Redesigning a nanobody against a bacterial FeS cluster biogenesis protein

The target is an FeS cluster biogenesis domain-containing protein from Bacteria: MSIEGQITAIEVTPEASMKLRELTADDPKRAVLRLYVAGRSCCSYFYGLAFDEKADDADAISEVAGLRVAIDPQSRPYCDGAKIEWVDGPEGTGFLVRNPSMSGTCGCSG

The starting binder is a nanobody of 121 residues: QVQLVESGGRLVQTGGSLRLSCAASGDIFRTYAMGWFRQAPGKEREFVAAINWYRGSTYYADSVAGRFTISRDNAKNTVALQMNSLKPEDTAIYYCAAGLMVRGQLLALYWGQGTQVTVSS

This is the structural model for those sequences.
């Protein structure tokens, strides 16, 4: 039980997982995928991805789609239900992180 | 479609300062760290600096450490490179890049078109 008492459900689509594992390339500096809250705009949270060689002691760990995903304590409340996708369309090609659980909150104050 | 657009490159004297800016036109770039690479004529493109949205961490190549400062503006989705104490060796095309951070370097997945910086003697 790597995440005792804390359950963070992260989804990674099959295409995103394939792309991320290709980028890991068995490099020990890329052993951990870090998911974090990168910021907030008007009615949404923005999430970021990075590679790390290991998780911090306080991180939540989610093992999903062959990836070890680390989430820092400050980001954890906003990451349950997050979905990591690979998109390829008019909005661009690349990774996109969304969290439908967090998208219904709108209280913009600029 | 979505783009990284650099601005601010120009001719400056040795010892001078210059500020480059990069605008990311698309929400997809908020997932990524952003940074700068440069390429002098006849040389490989080399890493210059990156900033990670996570904890605002900054990273610099040894050749520019202490002289260059990278910063970001999440609201405007822009990143800037303040270049001080410029040397002729800093002459290059500077490219904005976005990608995933890997222990002090940027694994670039997206590139801008570049902006020319020329440092005269």
């Amino acid at each position: 039980m790597s995440i005792e008492g804390q359950i963070t459900a992260i989804e990674v689509t099959p295409e995103a997982s394939m792309k991320l594992r290709e980028l890991t390339a068995d490099d020990p500096k890329r052993a951990v995928l870090r998911l974090y809250v990168a910021g907030r705009s008007c009615c949404s949270y923005f999430y970021g991805l990075a590679f790390d060689e290991k998780a911090d002691d306080a991180d939540a760990i989610s093992e999903v789609a062959g990836l070890r995903v680390a989430i820092d304590p400050q980001s954890r409340p906003y990451c349950d239900g997050a979905k990591i996708e690979w998109v390829d369309g008019p909005e661009g090609t690349g990774f996109l992180v969304r969290n439908p659980s967090m998208s219904g909150t709108c209280g913009c104050s600029g | 479609q979505v783009q990284l657009v650099e601005s601010g490159g120009r001719l400056v004297q040795t010892g001078g300062s210059l500020r480059l800016s990069c605008a990311a036109s698309g929400d997809i770039f908020r997932t990524y760290a952003m940074g700068w690479f440069r390429q002098a004529p006849g040389k490989e493109r080399e890493f210059v600096a990156a900033i990670n949205w996570y904890r605002g961490s900054t990273y610099y190549a040894d050749s520019v450490a202490g002289r260059f400062t990278i910063s970001r503006d999440n609201a405007k989705n822009t990143v800037a490179l303040q270049m001080n104490s410029l040397k002729p060796e800093d002459t290059a095309i500077y490219y904005c890049a976005a990608g995933l951070m890997v222990r002090g370097q940027l694994l670039a997945l997206y590139w801008g078109q570049g902006t020319q910086v020329t440092v005269s003697s």

Residues in both chains are numbered sequentially along the sequences shown, so the nanobody numbers may differ from the usual antibody schemes.

The site on the target is a patch of strands edged by loops. Its middle is greasy and aromatic, with Phe46, Leu49, Phe51 and Phe95. Around that sit charged residues: Lys29, Arg30 and Arg34 are positive, while Glu53, Asp56 and Asp72 are negative. The starting nanobody covers this patch with all three of its binding loops. CDR1 runs along the target's Phe46, Leu49 and the Gly92 to Phe95 stretch. CDR2 sits over Arg34, Tyr36, Ala38, Asp56 and Asp72. CDR3 reaches Leu23, Lys29, Arg30, Leu49, Phe51 and Glu53, and comes back to touch Thr93 and Gly94.

None of these binders has been made or tested in a laboratory: every structure and every effect on binding described here is a computed prediction. Each variant below is compared with the incumbent, the best design so far. A variant predicted to bind better takes its place; otherwise the incumbent stays.

Q: What happens to predicted affinity for the target when Tyr54→Phe + Leu107→Pro is introduced into the starting binder?
A: Affinity is predicted to fall sharply, and the incumbent stays. In CDR2, the binder's Tyr54 hydrogen-bonds to the target's Arg34 and lies against Arg34, Tyr36 and Asp72. In CDR3, Leu107 rests on the target's Leu23. With both edits in place the model can no longer settle on a way to dock the binder, so there are no new contacts to read. Proline stiffens a backbone, which may disturb CDR3, but the pair leaves the blame unassigned.

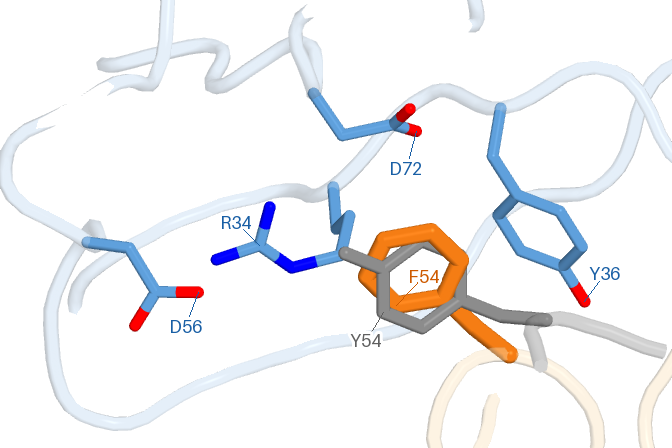
Close-up of Tyr54→Phe near the target's Arg34, Tyr36, Asp56 and Asp72, with the old side chain in gray, the new one in orange and the target's residues in blue. Only one of the repeated predictions is pictured each time, with dashes for its possible hydrogen bonds; some don't hold up in repeat predictions, and the text doesn't count them.

Q: Does Leu100→Tyr + Leu107→Asp favour binding or disfavour it?
A: It is predicted to disfavour it, by a wide margin, so the incumbent is unchanged. Both residues are in CDR3. The binder's Leu100 nestles against the target's Leu49 and Phe51, and Leu107 against Leu23. The edited binder has no reliably modelled position on the site. A likely factor is Asp107, which puts a negative charge where a greasy side chain had met a leucine, though the two edits are not separated.

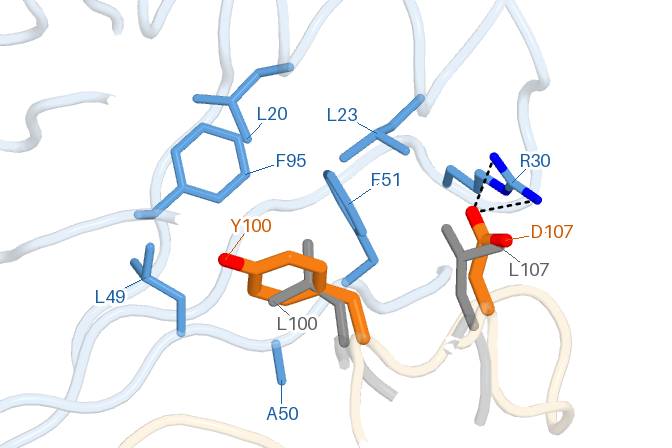
Close-up of Leu100→Tyr and Leu107→Asp with the target's Leu20, Leu23, Arg30, Leu49, Ala50, Phe51 and Phe95.

Q: Relative to the incumbent, would Thr31→Met + Val102→Glu be expected to raise or lower binding to the target?
A: Lower it, most likely, and by a lot; the incumbent stays. In CDR1, the binder's Thr31 pairs backbone to backbone with the target's Leu49 and touches Leu49 and Phe95. In CDR3, Val102 sits on Lys29, Arg30 and Phe51. The variant's docking is too uncertain to interpret. Glutamate might have suited the two positive residues, but it is a poor match for Phe51, which may be part of the trouble.

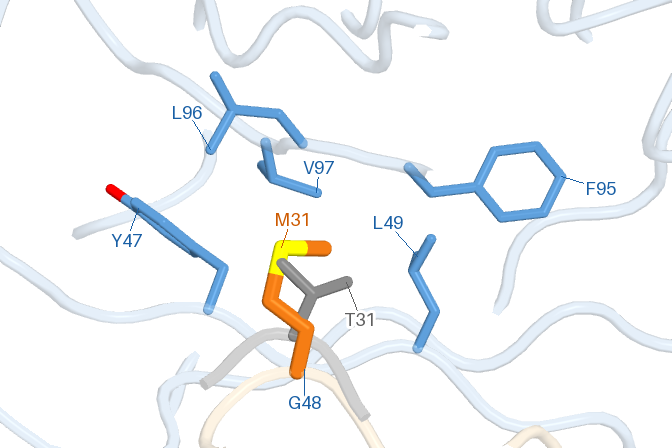
Close-up of Thr31→Met with the target's Tyr47, Gly48, Leu49, Phe95, Leu96 and Val97.

Q: Does Tyr110→Gly hurt the binder's predicted binding?
A: Yes, it is predicted to hurt binding, and the incumbent stays. Tyr110, at the end of CDR3, uses its side chain to hydrogen-bond to the target's backbone at Thr93 and Gly94, and it also rests on Thr93. Glycine has no side chain to do either, and position 110 loses its steady contact with the target. The binder's framework residue Val2 also lets go of Glu91. As this is a single edit, the loss can be traced to Tyr110, probably through its missing ring and hydroxyl.

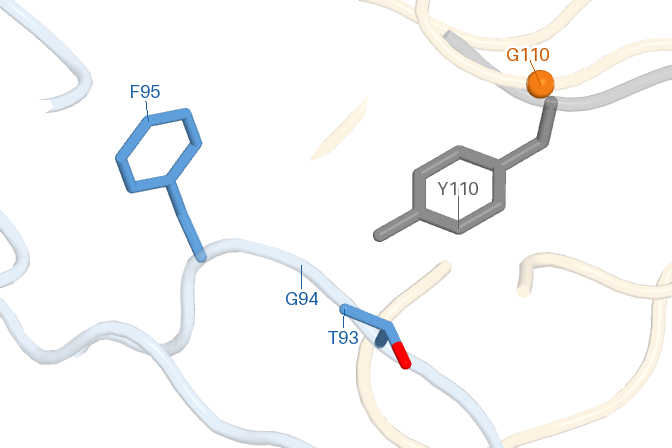
Close-up of Tyr110→Gly with the target's Thr93, Gly94 and Phe95.

Q: True or false: compared with the incumbent, Thr31→Ile + Tyr54→Ser changes predicted binding to the target very little.
A: False; binding is predicted to deteriorate badly, and the incumbent remains. The binder's Thr31 holds the target's Leu49 through its backbone, while Tyr54 bonds to Arg34 and covers Tyr36 and Asp72. No trustworthy docked structure emerges for the variant. Serine is small and has no ring, so it probably cannot cover the ground Tyr54 did, but Ile31 arrives with it and may share the responsibility.

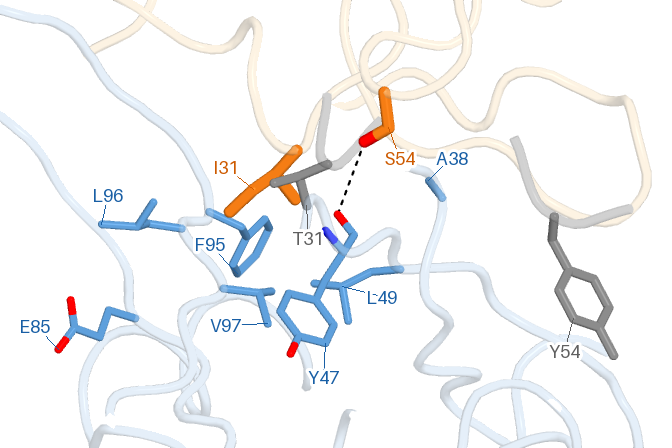
Close-up of Thr31→Ile and Tyr54→Ser with the target's Ala38, Tyr47, Leu49, Glu85, Phe95, Leu96 and Val97.

Q: What happens to predicted affinity when Thr31→Ile + Asn52→Leu is introduced into the binder?
A: Affinity is predicted to fall steeply, so the incumbent holds its place. Thr31 is the CDR1 residue paired with the target's Leu49. Asn52, in CDR2, hydrogen-bonds to the target's Tyr36, which leucine's side chain cannot do. Once more the model gives no dependable placement for the edited binder. The contacts don't show which of the two edits matters more.

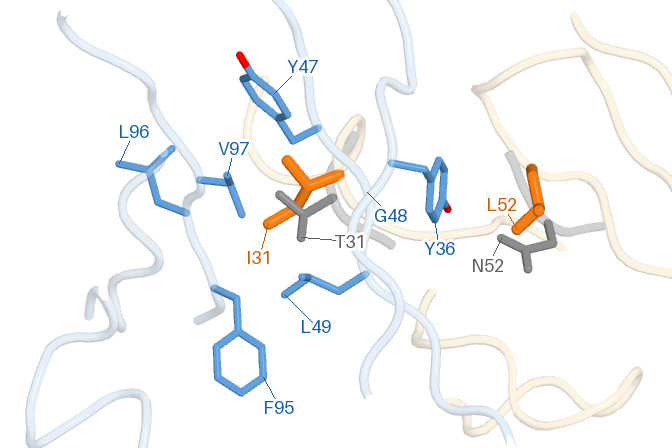
Close-up of Thr31→Ile and Asn52→Leu with the target's Tyr36, Tyr47, Gly48, Leu49, Phe95, Leu96 and Val97.

Q: Does Tyr32→Phe + Arg55→Asp favour binding or disfavour it?
A: It is predicted to disfavour it strongly; the incumbent stays. In CDR1, the binder's Tyr32 hydrogen-bonds through its side chain to the target's backbone at Phe95 and lies on that residue. Phenylalanine keeps the ring but loses the hydroxyl. In CDR2, Arg55 forms a salt bridge with the target's Asp56. An aspartate there would set negative against negative, a plausible reason for the model losing its grip on the complex, though Phe32 could contribute too.

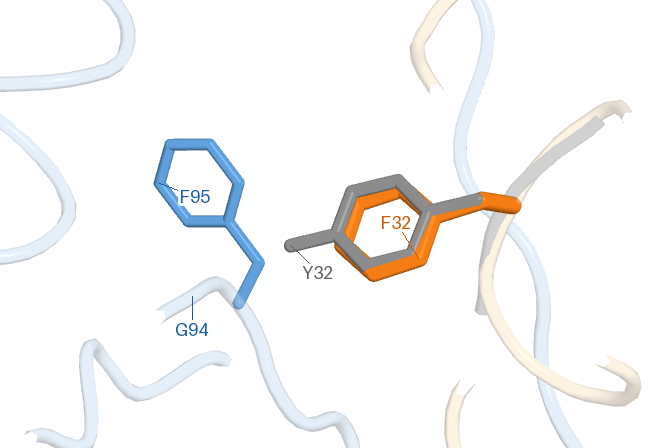
Close-up of Tyr32→Phe, with the variant laid onto the earlier design's pose, and the target's Gly94 and Phe95.

Q: Relative to the incumbent, would Trp53→Arg + Arg103→Lys be expected to raise or lower binding to the target?
A: Raise it, most likely, and by a large amount; this variant becomes the incumbent. In CDR2, Arg53 rests on the target's Tyr36 and Ala38, just as Trp53 did. In CDR3, Arg103 had a salt bridge with the target's Glu53 and touched Lys29, while Lys103 makes no lasting contact. One residue keeps its contacts and the other loses them, so the contacts don't explain the gain, nor do they say which edit brings it.

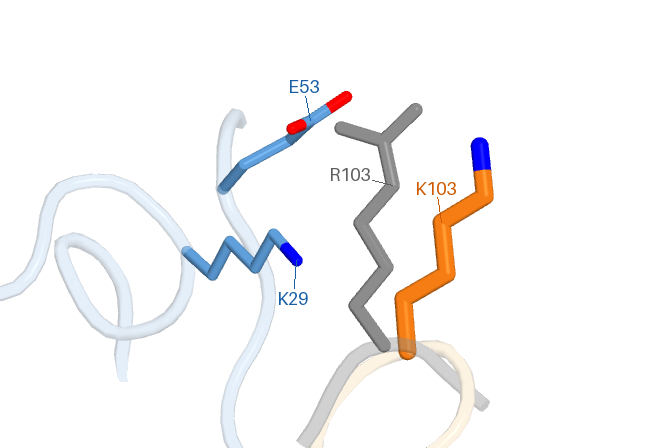
Close-up of Arg103→Lys with the target's Lys29 and Glu53.

Q: Does Arg30→Tyr + Asn52→Asp hurt the binder's predicted binding?
A: No, it is predicted to help, and both edits are carried forward in a new incumbent. In CDR1, Tyr30 lies on the target's Phe46, as Arg30 did, and an aromatic ring probably suits that aromatic partner. In CDR2, Asn52 has only a marginal touch on the target's Tyr36 in the outgoing design, and Asp52 has no steady contact at all. Nearby in the binder, Asp27 now reaches Phe46 and Thr31 touches Phe95. The share owed to each edit is unknown.

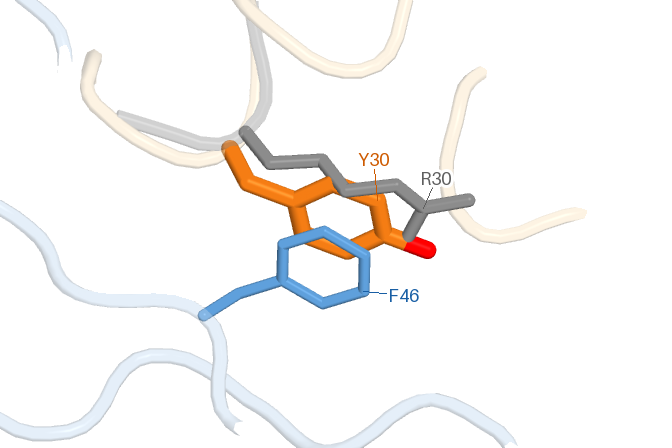
Close-up of Arg30→Tyr with the target's Phe46.

Q: True or false: compared with the incumbent, Tyr30→Leu + Leu100→Glu changes predicted binding very little.
A: False; binding is predicted to deteriorate greatly, and the incumbent stays. Tyr30 sits on the target's Phe46, and Leu100 in CDR3 is pressed among Leu49, Phe51 and Phe95. The variant cannot be docked with any certainty. Glutamate would bring a negative charge into that greasy pocket of contacts, which is likely costly, though the loss of the Tyr30 ring comes at the same time.

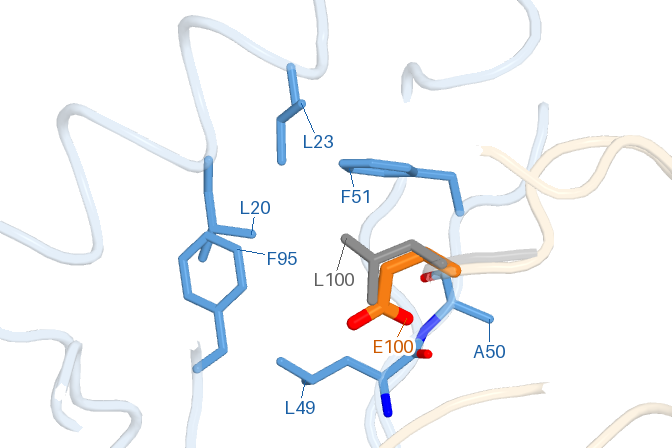
Close-up of Leu100→Glu, with the variant laid onto the earlier design's pose, and the target's Leu20, Leu23, Leu49, Ala50, Phe51 and Phe95.

Q: What happens to predicted affinity when Tyr32→Phe + Tyr54→Leu is introduced into the binder?
A: Affinity is predicted to drop heavily; the incumbent is kept. The binder's Tyr32 bonds to the target's backbone at Phe95, and phenylalanine lacks the hydroxyl for it. Tyr54 lies over the target's Arg34, Tyr36 and Asp72. Leucine is greasy but not aromatic, so it may be a weaker partner for that mixed surface. The model finds no clear docked arrangement, and the two effects cannot be told apart.

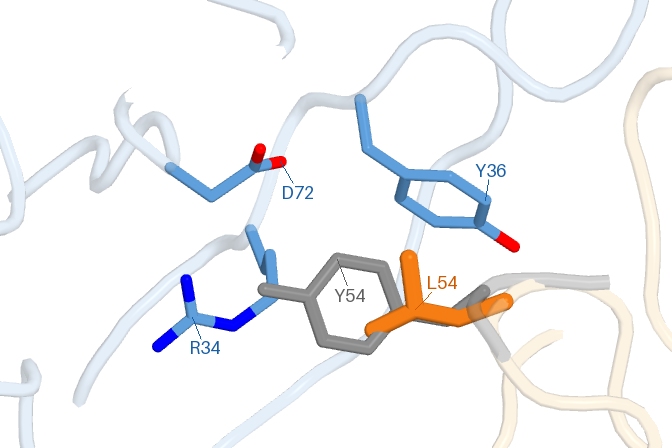
Close-up of Tyr54→Leu with the target's Arg34, Tyr36 and Asp72.

Q: Does Thr31→Ile, alone, favour binding or disfavour it?
A: It is predicted to disfavour it strongly, and the incumbent stays. This time the docked structure is readable. The binder's Ile31 keeps the backbone pairing with the target's Leu49 and still touches that residue, but it loses Phe95. Elsewhere in the binder, Val2 and Ile28 leave the target's Gly92 and Asp27 leaves Phe46, while Arg53 gains a hydrogen bond to the backbone of Ala38. The bulkier, greasier side chain may unsettle how CDR1 lies on the target.

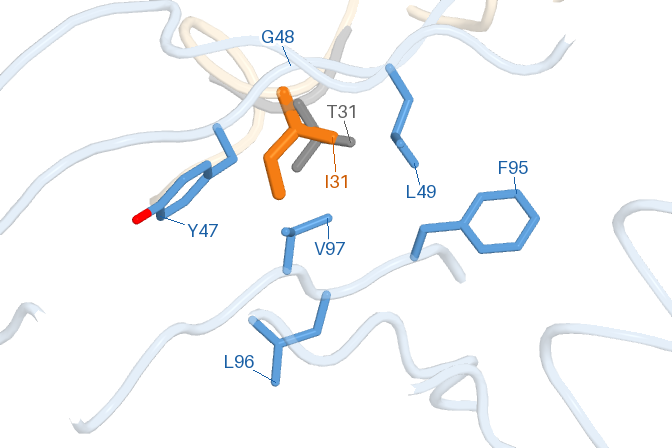
Close-up of Thr31→Ile with the target's Tyr47, Gly48, Leu49, Phe95, Leu96 and Val97.

Q: Relative to the incumbent, would Tyr32→Asn + Tyr54→Phe be expected to raise or lower binding to the target?
A: Lower it, most likely, and substantially; nothing is carried forward. The binder's Tyr32 gives the target's Phe95 both a ring and a hydrogen bond to its backbone. Asparagine is polar but small and has no ring, a probable weakness here. Tyr54→Phe is the milder change, removing only a hydroxyl above Arg34, Tyr36 and Asp72. The predicted complex is too uncertain to divide the loss between them.

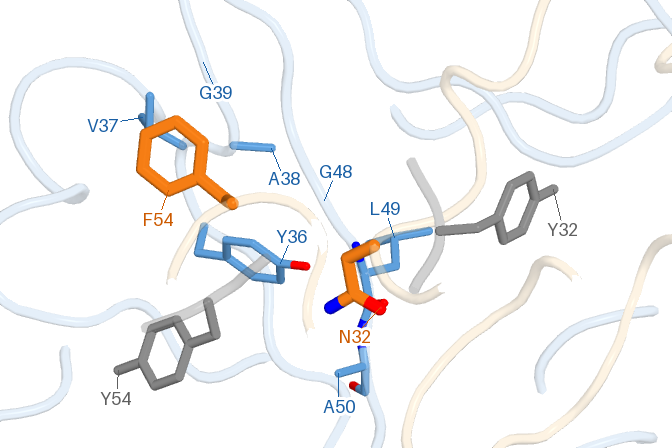
Close-up of Tyr54→Phe and Tyr32→Asn, with the variant laid onto the earlier design's pose, and the target's Tyr36, Val37, Ala38, Gly39, Gly48, Leu49 and Ala50.

Q: Does Ile28→Thr + Tyr30→Arg hurt the binder's predicted binding?
A: Yes, it is predicted to hurt binding, and the incumbent stays. Both edits are in CDR1. Thr28 stays on the target's Gly92 and Gly94, and adds Thr93 with a hydrogen bond to its backbone. Arg30 still touches Phe46, but without an aromatic ring, which may be the poorer match. The binder's Asp27 swaps its contact with Phe46 for a backbone pairing with Glu91, Arg53 leaves Tyr36 and Leu109 leaves Phe95. So new hydrogen bonds don't guarantee a better prediction.

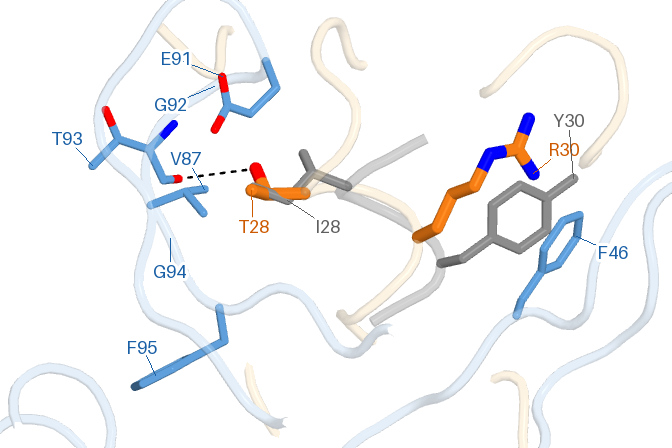
Close-up of Ile28→Thr and Tyr30→Arg with the target's Phe46, Val87, Glu91, Gly92, Thr93, Gly94 and Phe95.

Q: True or false: compared with the incumbent, Tyr32→Gln changes predicted binding very little.
A: False; binding is predicted to deteriorate severely, and the incumbent remains. Here Tyr32 is changed by itself. Its side chain bonds to the target's backbone at Phe95 and its ring lies on that residue. Glutamine can still form hydrogen bonds but has no ring, and the model no longer places the binder with confidence. The likely lesson is that polarity alone cannot stand in for tyrosine here.

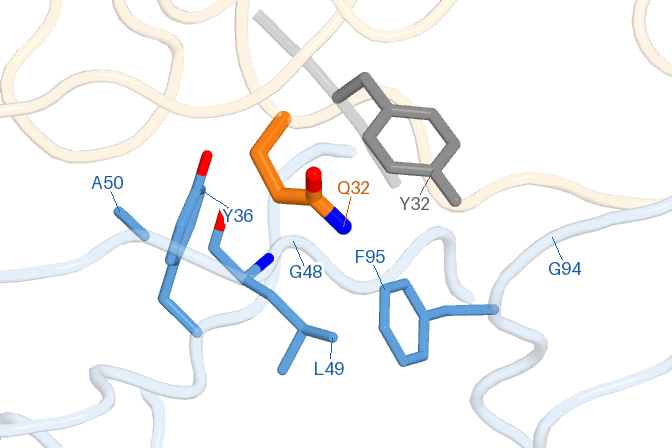
Close-up of Tyr32→Gln with the target's Tyr36, Gly48, Leu49, Ala50, Gly94 and Phe95.

Q: What happens to predicted affinity when Ile28→Met is introduced into the binder?
A: Affinity is predicted to hold about steady, so the incumbent stays. Ile28 in CDR1 touches the target's Gly92 and Gly94, whereas Met28 reaches Val87 and Leu96. Around it, the binder's Gln1 takes up Gly92 as Val2 leaves it, and Asp27 and Thr31 lose Phe46 and Phe95. One greasy side chain replaces another, and the exchanged contacts seem roughly to balance.

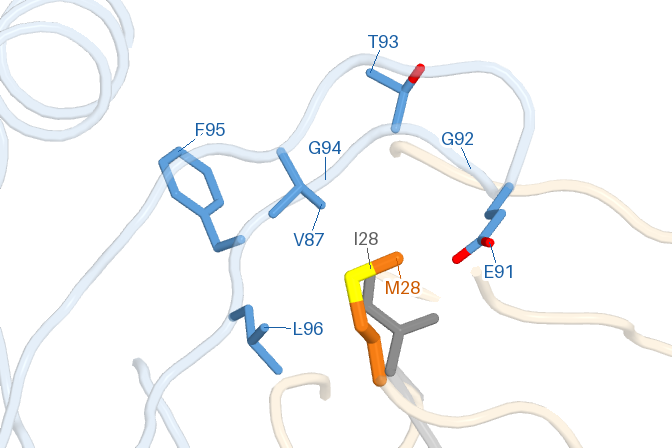
Close-up of Ile28→Met with the target's Val87, Glu91, Gly92, Thr93, Gly94, Phe95 and Leu96.

Q: Does Asp27→Glu favour binding or disfavour it?
A: It is predicted to favour it, and the variant becomes the incumbent. Residue 27 opens CDR1 and lies against the target's Phe46 both before and after. The charge is the same, and the side chain is one carbon longer. The listed contact does not change, so it doesn't account for the improvement, but as a single edit the gain belongs to Glu27.

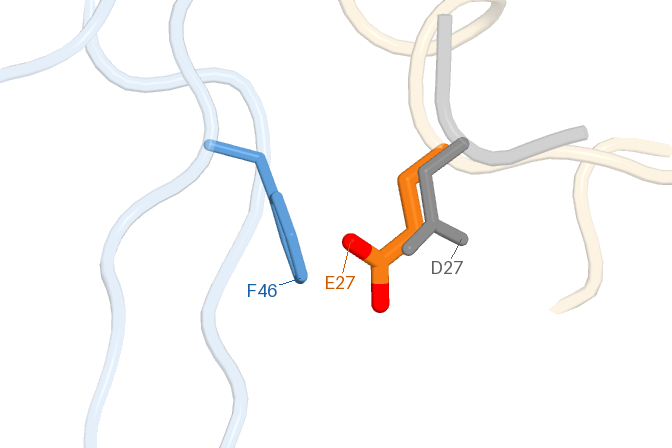
Close-up of Asp27→Glu with the target's Phe46.

Q: Relative to the incumbent, would Tyr54→Trp + Tyr110→Ala be expected to raise or lower binding to the target?
A: Lower it, most likely; the incumbent stays. In CDR2, Trp54 keeps all of Tyr54's neighbours on the target: Arg34, Tyr36 and Asp72. In CDR3, Ala110 loses the hydrogen bond to the backbone of Thr93 and any steady contact. Alanine is too small to replace tyrosine there, so position 110 is the likelier source of the loss, though Trp54 isn't cleared.

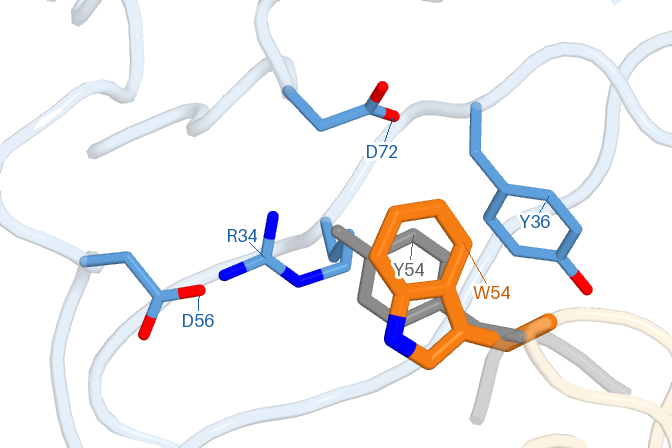
Close-up of Tyr54→Trp with the target's Arg34, Tyr36, Asp56 and Asp72.

Q: Does Ile28→Thr + Thr31→Ile hurt the binder's predicted binding?
A: No, binding is predicted to be essentially unchanged, and the incumbent stays. Thr28 now only grazes the target's Phe95 and Leu96. Ile31 keeps the backbone pairing with Leu49 and touches Leu49, Phe95, Leu96 and Val97, but gives up Thr31's side-chain bond to the backbone of Phe95. The binder's Glu27 also leaves Phe46. Ile31's added greasy contact may offset what is lost around it.

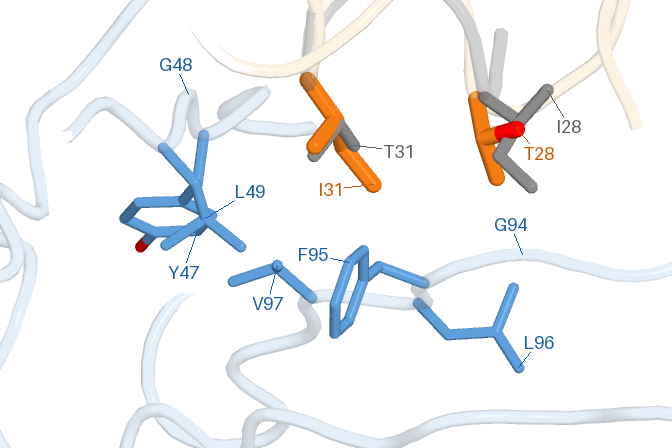
Close-up of Thr31→Ile and Ile28→Thr with the target's Tyr47, Gly48, Leu49, Gly94, Phe95, Leu96 and Val97.

The best design overall is therefore the one that arrived with Asp27→Glu. It carries five edits, Asp27→Glu, Arg30→Tyr, Asn52→Asp, Trp53→Arg and Arg103→Lys, and is predicted to bind far better than the start.

The final binder: QVQLVESGGRLVQTGGSLRLSCAASGEIFYTYAMGWFRQAPGKEREFVAAIDRYRGSTYYADSVAGRFTISRDNAKNTVALQMNSLKPEDTAIYYCAAGLMVKGQLLALYWGQGTQVTVSS

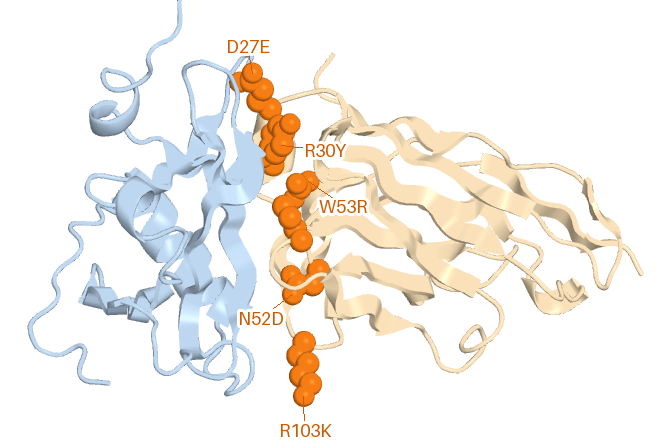
The whole final complex, with the target in pale blue, the binder in pale orange and the side chains that differ from the start as orange spheres.

What does this target want from a binder? The predictions favor a tyrosine at position 32, where a ring and a hydroxyl both meet the target's Phe95. Glutamine alone fails badly there, and phenylalanine and asparagine fail in company with other edits. They also favor tyrosine at 110, for the backbone of Thr93; glycine is worse by itself, and alanine is worse in a pair.

At 54, a large aromatic side chain suits Arg34, Tyr36 and Asp72. Serine, leucine and phenylalanine all appear in losing pairs, but none was tried alone. Next to it, Arg55 faces the target's acidic Asp52 and Asp56, so a positive charge makes sense and a negative one looks risky.

In CDR3, positions 100, 102 and 107 meet greasy surface around the target's Leu49 and Phe51, and the predictions favor keeping them greasy. Acidic residues at each, and proline at 107, came only in pairs that lost heavily.

Around the target's Phe46, glutamate at 27 is favored over aspartate, and tyrosine at 30 looks better than arginine or leucine, with the caution that position 30 never changed alone. Position 28 is more forgiving: isoleucine and methionine come out about equal. Threonine at 31 is the safer choice, since isoleucine alone was far worse in one incumbent, yet roughly neutral beside Thr28 in a later one.

Finally, the large predicted gain from Arg53 with Lys103 has no visible cause in the contacts, and Lys103 even gives up a salt bridge. Counting contacts is a useful guide to this site, but not a complete one.